Single edits to a nanobody against a DUF2218 protein

The target is a DUF2218 domain-containing protein from Alphaproteobacteria.

Target sequence: MSEPVTLLAEARVETPAASRYLAQLCKHWSHKFPETVFSPERGVVPFGEGRSATFEADAEGLTLRVAAPDLARLTRLEAVVAEHLTRFAARENLGGIAWTRLA

Starting nanobody, numbered sequentially rather than by an antibody scheme: ELQLVESGGGLVQAGGSLTVSCAASGRGFSILAMAWSRQAPGKERELVAGIFDEGGTQYADTVKGRFTISRDNAKNTLYLQMNSLKPEDTAMYYCAAIASRRGKNTAYYWYWGQGTQVTVSG

Co-folded model of the target and the binder:
């Protein structure tokens, strides 16, 4: 069986608080998406309908990845994830979050 | 396809212990994480515990200190040891795996088992 088409986008944010933001993002979404799983270094949020977010934290920053079955939903998910990270990181005043579309 | 088969459920008295297990089978997958979720009649499904491929674990607040998730990578089997069971632990327990196909860039899919019933009386 062939897999559905999946579009991916990735962003990297430099911060010493990456693990804290990862936990805030995953905890926030775990209420609506109960299969969300996370640890201090990794998180995965299943938004459903072929959409998901993955987070990886290290000492220097946070890597964000989103997946969706088409461009419209991918673009929307990029915005949703960026908006939530910006809110949780308000005191740090992160710059804009730049997404790179992958294959 | 990646298949997940739960077993070990049953009837147990309050205060007792039970281990449920989940056998994962299938080729060509890289499993990022495995998890147990549960659903009681009339309630929403909730995450019970999760474990990442590097060993990091997560537990719901309601089960911390009582339940232990573990994984035998050689047998591709996930376990949940449940101690000090309470009637509110009564639920269908579902195994989940978060996996990508080997050789594919990082798209993850969720795979689910059919569940095993745990009933805590008394």
């Amino acid at each position: 069986m062939s897999e559905p088409v999946t579009l991916l986008a990735e962003a990297r944010v430099e911060t010493p608080a990456a693990s804290r933001y990862l936990a805030q993002l995953c905890k926030h979404w775990s209420h609506k998406f109960p299969e969300t799983v996370f640890s201090p270094e990794r998180g995965v949020v299943p938004f459903g309908e072929g959409r998901s977010a993955t987070f990886e934290a290290d000492a220097e920053g946070l890597t964000l990845r989103v997946a969706a079955p088409d461009l419209a939903r991918l673009t929307r998910l990029e915005a949703v994830v960026a908006e939530h990270l910006t809110r949780f990181a308000a005191r740090e005043n992160l710059g804009g979050i730049a997404w790179t579309r992958l294959a | 396809e990646l298949q997940l088969v739960e077993s070990g459920g049953g009837l147990v008295q309050a205060g007792g212990s039970l281990t449920v297990s989940c056998a994962a089978s299938g080729r060509g997958f890289s499993i990022l994480a495995m998890a147990w979720s549960r659903q009681a009649p009339g309630k929403e499904r909730e995450l019970v515990a999760g474990i990442f491929d590097e060993g990091g674990t997560q537990y719901a607040d309601t089960v911390k200190g009582r339940f232990t998730i573990s994984r035998d990578n050689a047998k591709n089997t996930l376990y949940l040891q449940m101690n000090s069971l309470k009637p509110e632990d009564t639920a269908m327990y579902y195994c989940a795996a978060i996996a990508s196909r080997r050789g594919k860039n990082t798209a993850y899919y969720w795979y689910w088992g059919q569940g095993t019933q745990v009933t805590v009386s008394g």

All structures and binding effects here are model predictions, so experiments might show something different.

The first variant carries Q58K, in the nanobody's CDR2 loop. Q58 rests against target F38 and hydrogen bonds to its backbone. The edit is predicted to diminish binding, and the starting design remains the parent, the best design so far and the base for the next edit. The variant has no reliable pose from which to read contacts. A likely reason for the loss is that lysine's charged tip cannot reproduce the way a neutral amide pairs with a strand's backbone.

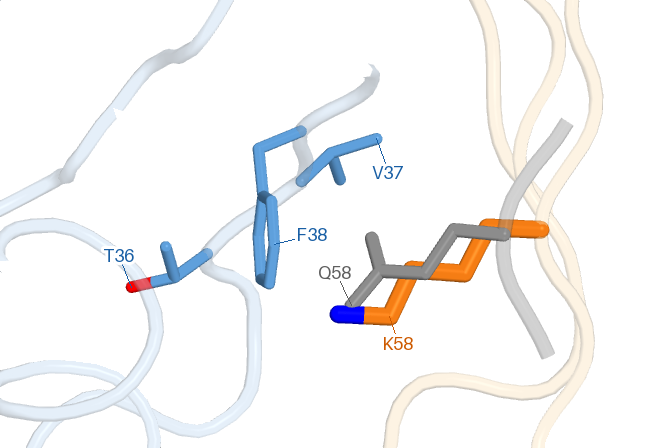
Q58K beside target T36, V37 and F38, with the old side chain in gray, the new one in orange and target residues in blue. These views use one predicted model apiece and draw its polar contacts as dashes; the text follows the consensus of the predictions, so the two can differ.

Y108T changes a CDR3 tyrosine that only grazes target S52 and T54. Predicted affinity decreases, and the nanobody can no longer be placed with confidence. Such light contacts do not explain the loss, though the ring may cover surface or support the loop in a way that a short threonine cannot.

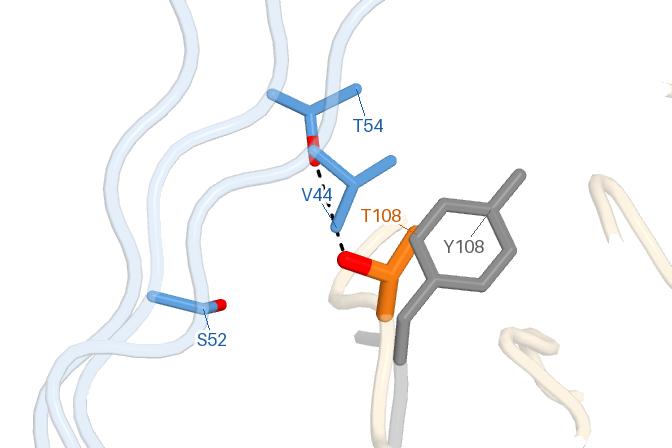
Y108T with target V44, S52 and T54.

Back in CDR2, F52W alters a phenylalanine that packs against target V37, F38, S39 and R42. This variant is predicted to diminish binding. Its pose is uncertain, but since tryptophan is also aromatic and hydrophobic, the trouble probably lies in the size or shape of its double ring.

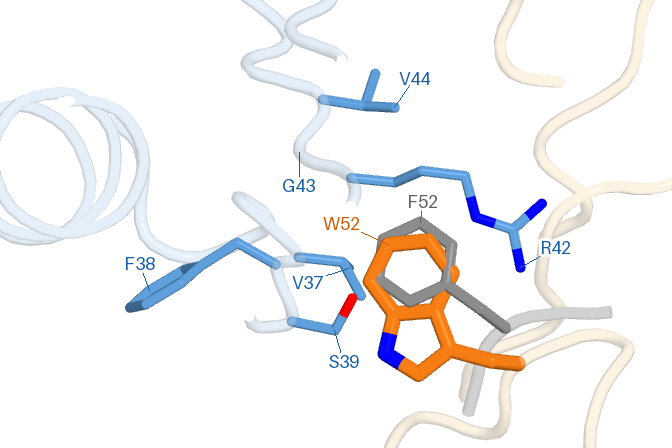
F52W among target V37, F38, S39, R42, G43 and V44.

F52N puts a small polar amide in place of the same ring, on the patch around target V37 and R42. Predicted affinity decreases sharply. Again no dependable pose emerges. Asparagine presumably gives up much of the nonpolar packing that phenylalanine supplies.

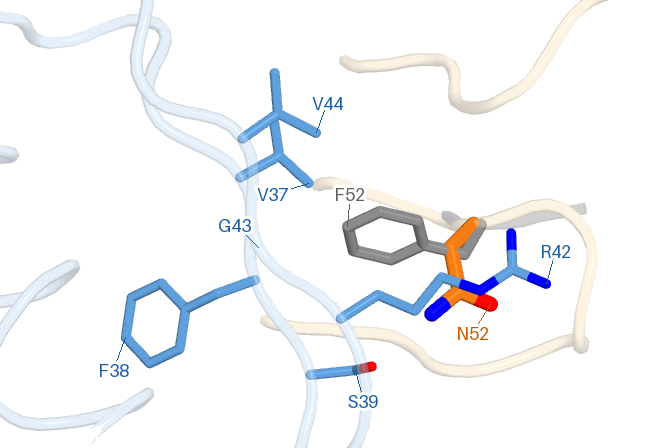
F52N laid onto the parent's pose, with target V37, F38, S39, R42, G43 and V44.

The CDR3 edit Y109Q replaces a tyrosine that hydrogen bonds to target T6. It is predicted to boost binding greatly, and this variant becomes the parent. Q109 makes no lasting contact with the target. Elsewhere, binder S37 gains a hydrogen bond to target E35 and binder N105 settles against target L102, while binder L32 leaves target R42. Removing the ring may let CDR3 and its neighbors seat better, so a residue that makes a hydrogen bond can still be worth replacing.

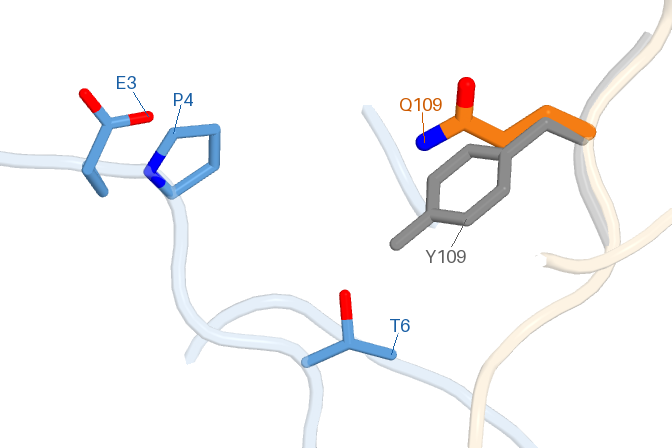
Y109Q near target E3, P4 and T6.

D53N removes the charge from a CDR2 aspartate that forms a salt bridge with target R42. The result is a large decrease in predicted affinity. N53 holds no steady contact, and new packing between binder R101 and target E3 does not compensate. Because asparagine is nearly the same size and shape as aspartate, the lost charge is the likely cause.

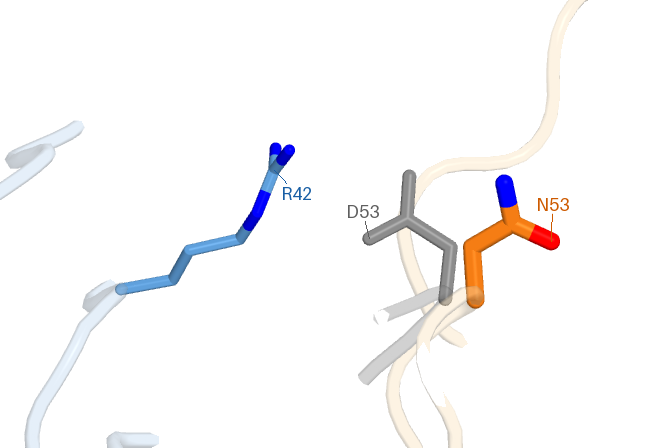
D53N with target R42.

One position along, E54Q neutralizes a glutamate that lies near another negative charge, target E41. Predicted affinity decreases. Q54 just brushes target R42, and the contacts do not explain why relieving an apparent repulsion costs anything. One possibility is that negative charge on this loop helps attract target R42 even without a direct salt bridge.

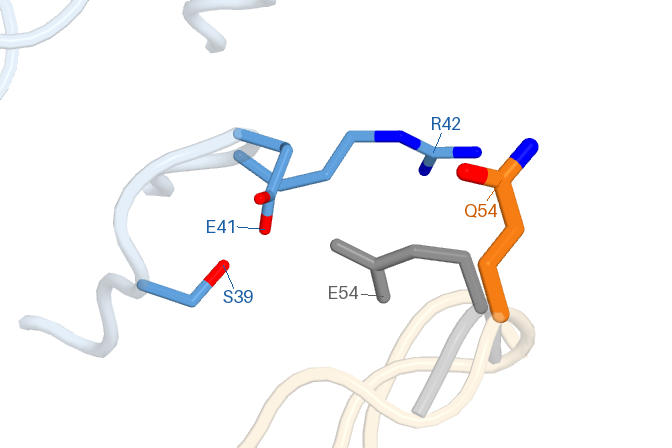
E54Q near target S39, E41 and R42.

D53W trades the aspartate paired with target R42 for a large aromatic side chain. It is predicted to diminish binding, though less severely than D53N. W53 finds no stable partner, while binder L32 returns to target R42. That packing may soften the loss, but both edits at position 53 suggest that the arginine is best met by a negative charge.

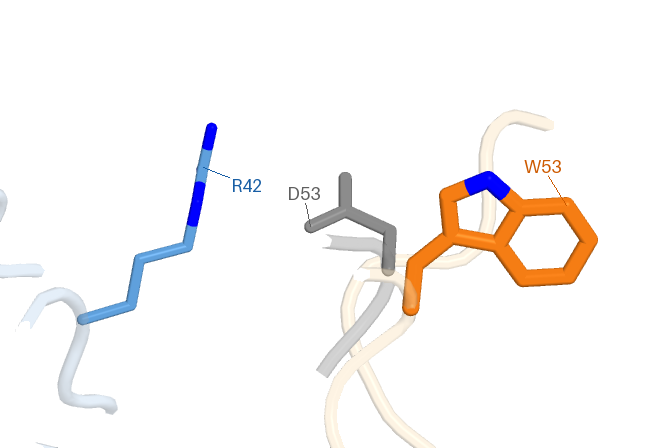
D53W with target R42.

In the current parent, binder Q58 lies against target V37 and F38 and hydrogen bonds to the latter's backbone. With Q58W, predicted affinity decreases steeply. W58 keeps only the contact with target V37. Target E35 also loses its hydrogen bond from binder S37 and is touched by binder L47 instead. The bulky ring seems unable to meet the strand's backbone as glutamine does.

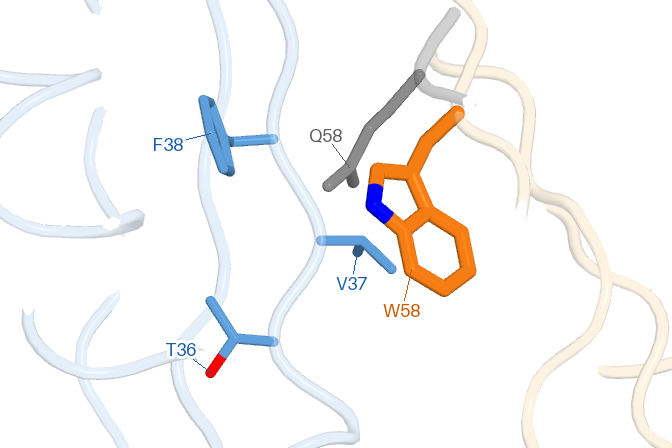
Q58W beside target T36, V37 and F38.

F52Y adds a hydroxyl to the ring that now touches target V37, F38, S39, R42 and V44. The edit is predicted to diminish binding greatly. No trustworthy pose is available, but a closely surrounded ring may have neither room for a hydroxyl nor a partner for it. A substitution that is conservative in sequence can be drastic in a snug site.

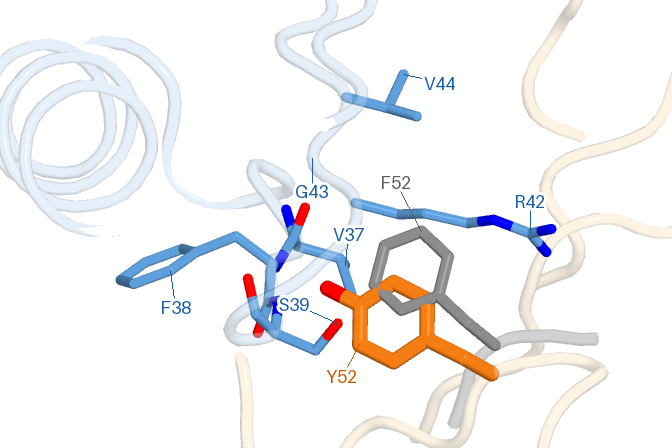
F52Y among target V37, F38, S39, R42, G43 and V44.

F52M offers that same patch a flexible hydrophobic chain in place of the ring. Predicted affinity again decreases by a wide margin. M52 reaches target V37, S39 and R42 but misses F38 and V44. Binder L32 gains packing with target R42 and binder R45 forms a salt bridge with target E35, while binder A107 loses target T6. Hydrophobicity alone appears insufficient without phenylalanine's broad, flat shape.

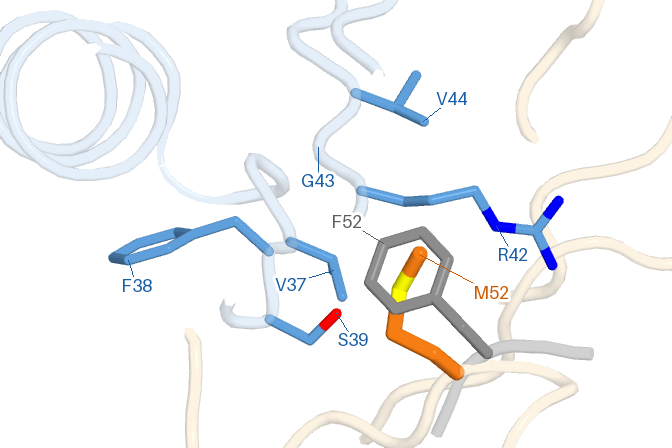
F52M among target V37, F38, S39, R42, G43 and V44.

In CDR3, W110H changes a tryptophan that sits against target V44 and P46. This variant is predicted to diminish binding. H110 keeps target P46, loses V44 and hydrogen bonds to the backbone of target E35, and binder L32 picks up target R42. Histidine may hold a ring in much the same place while packing less well, a cost the new hydrogen bond does not seem to repay.

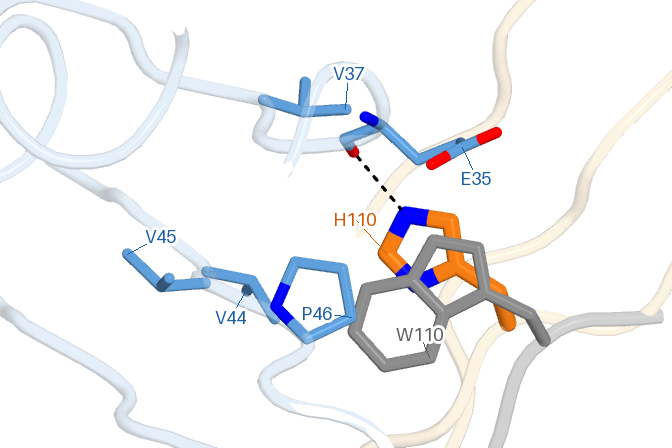
W110H with target E35, V37, V44, V45 and P46.

G56A adds a methyl group to a CDR2 glycine in faint contact with target S39. Predicted affinity increases, and the edit joins Y109Q in the parent. A56 still only skims target S39. Binder L32 gains packing against target R42, but that also happens in several losing variants, so the contacts do not account for the gain. Alanine allows fewer backbone conformations than glycine and may steady the loop.

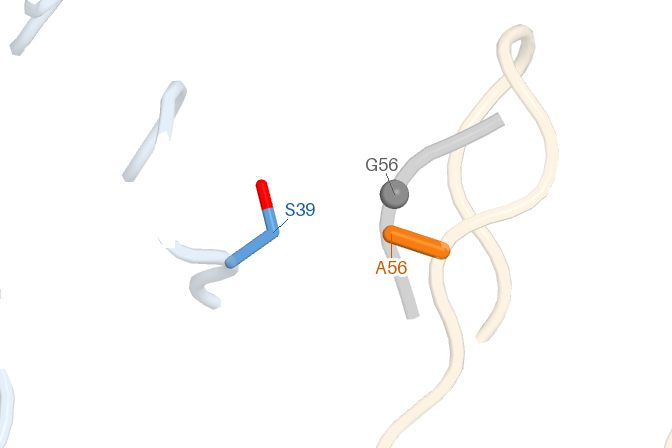
G56A next to target S39.

W110A cuts the tryptophan lying on target V44 and P46 down to a methyl group. It is predicted to boost binding and is carried forward into the parent. The nanobody shifts on the target, and A110 now touches target E35. Binder A33 meets target V37, and binder F52 gains target G43 and V44. In exchange, binder L32 leaves target R42, binder L47 leaves target V37, and binder S37 loses its hydrogen bond to target E35. Removing the ring altogether, which histidine does not do, probably makes room for a better overall fit.

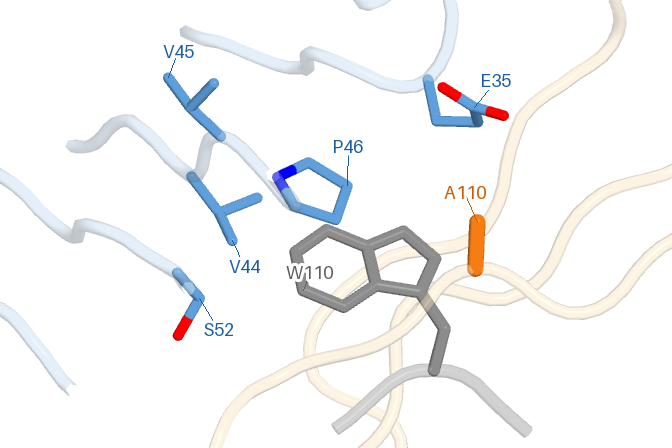
W110A with target E35, V44, V45, P46 and S52.

Q58E turns an amide into a carboxylate where the binder still packs against target F38 and bonds to its backbone. Predicted affinity decreases. E58 keeps both interactions, so the contacts offer no explanation. A charged group may simply pay more than a neutral one for shedding water at this spot.

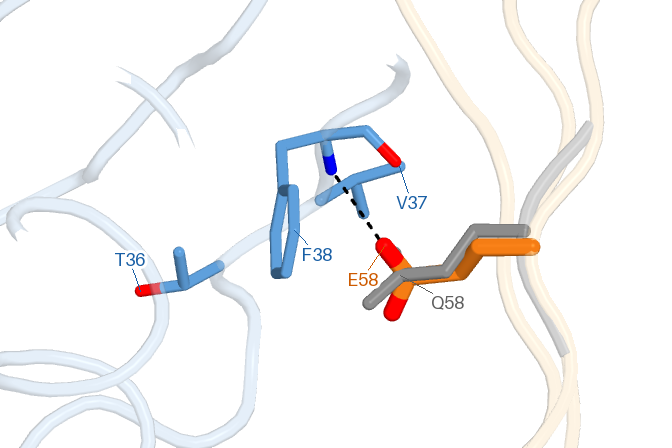
Q58E beside target T36, V37 and F38.

Y108Q edits a CDR3 tyrosine that, in this parent, lies against target V44 and T54 and makes a backbone hydrogen bond with target S52. It is predicted to diminish binding sharply. Q108 retains that bond and the contact with target V44 but loses target T54, and binder W112 loses its hydrogen bond to target E35. Together with Y108T, this suggests that the ring's broad surface helps seat CDR3 on the target's strands.

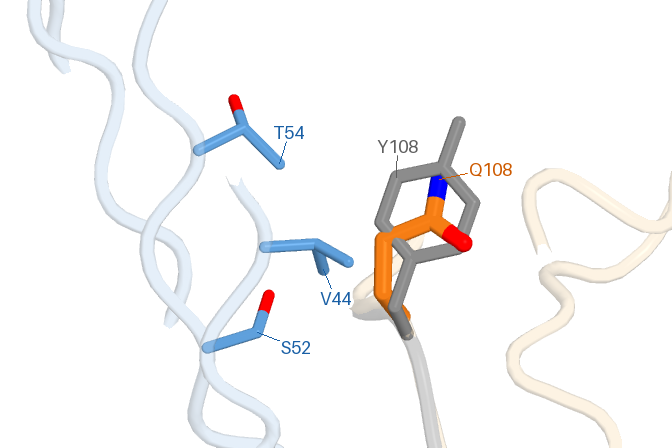
Y108Q with target V44, S52 and T54.

The best design overall is G56A + Y109Q + W110A. Its predicted affinity is far higher than that of the start, and its interface is modelled with moderate confidence.

Final sequence: ELQLVESGGGLVQAGGSLTVSCAASGRGFSILAMAWSRQAPGKERELVAGIFDEGATQYADTVKGRFTISRDNAKNTLYLQMNSLKPEDTAMYYCAAIASRRGKNTAYQAYWGQGTQVTVSG

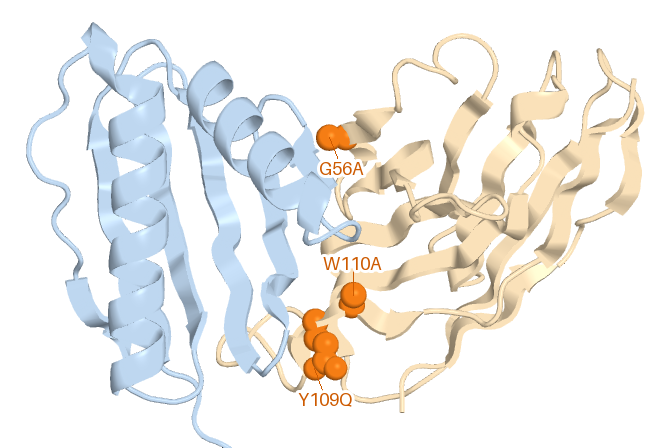
The final complex, with the target in pale blue, the binder in pale orange and the side chains changed by G56A + Y109Q + W110A as orange spheres.

The predictions favor a binder whose CDR2 closely matches the target strands from V37 to V44. That means phenylalanine at binder position 52 for flat nonpolar packing, aspartate at 53 to pair with target R42, and a neutral glutamine at 58 to meet the backbone of target F38. Glutamate is preferred to glutamine at 54, and alanine to glycine at 56.

In CDR3 they favor tyrosine at 108 across target V44 and T54, with glutamine at 109 and a small alanine at 110 in place of rings. In the final model, binder I98 also covers target V44 and P46, and framework W112 bonds to target E35, though no variant tests either. The changes to avoid, according to these predictions, are reshaping the ring at 52, neutralizing 53 or 54, putting charge or bulk at 58, and removing the ring at 108.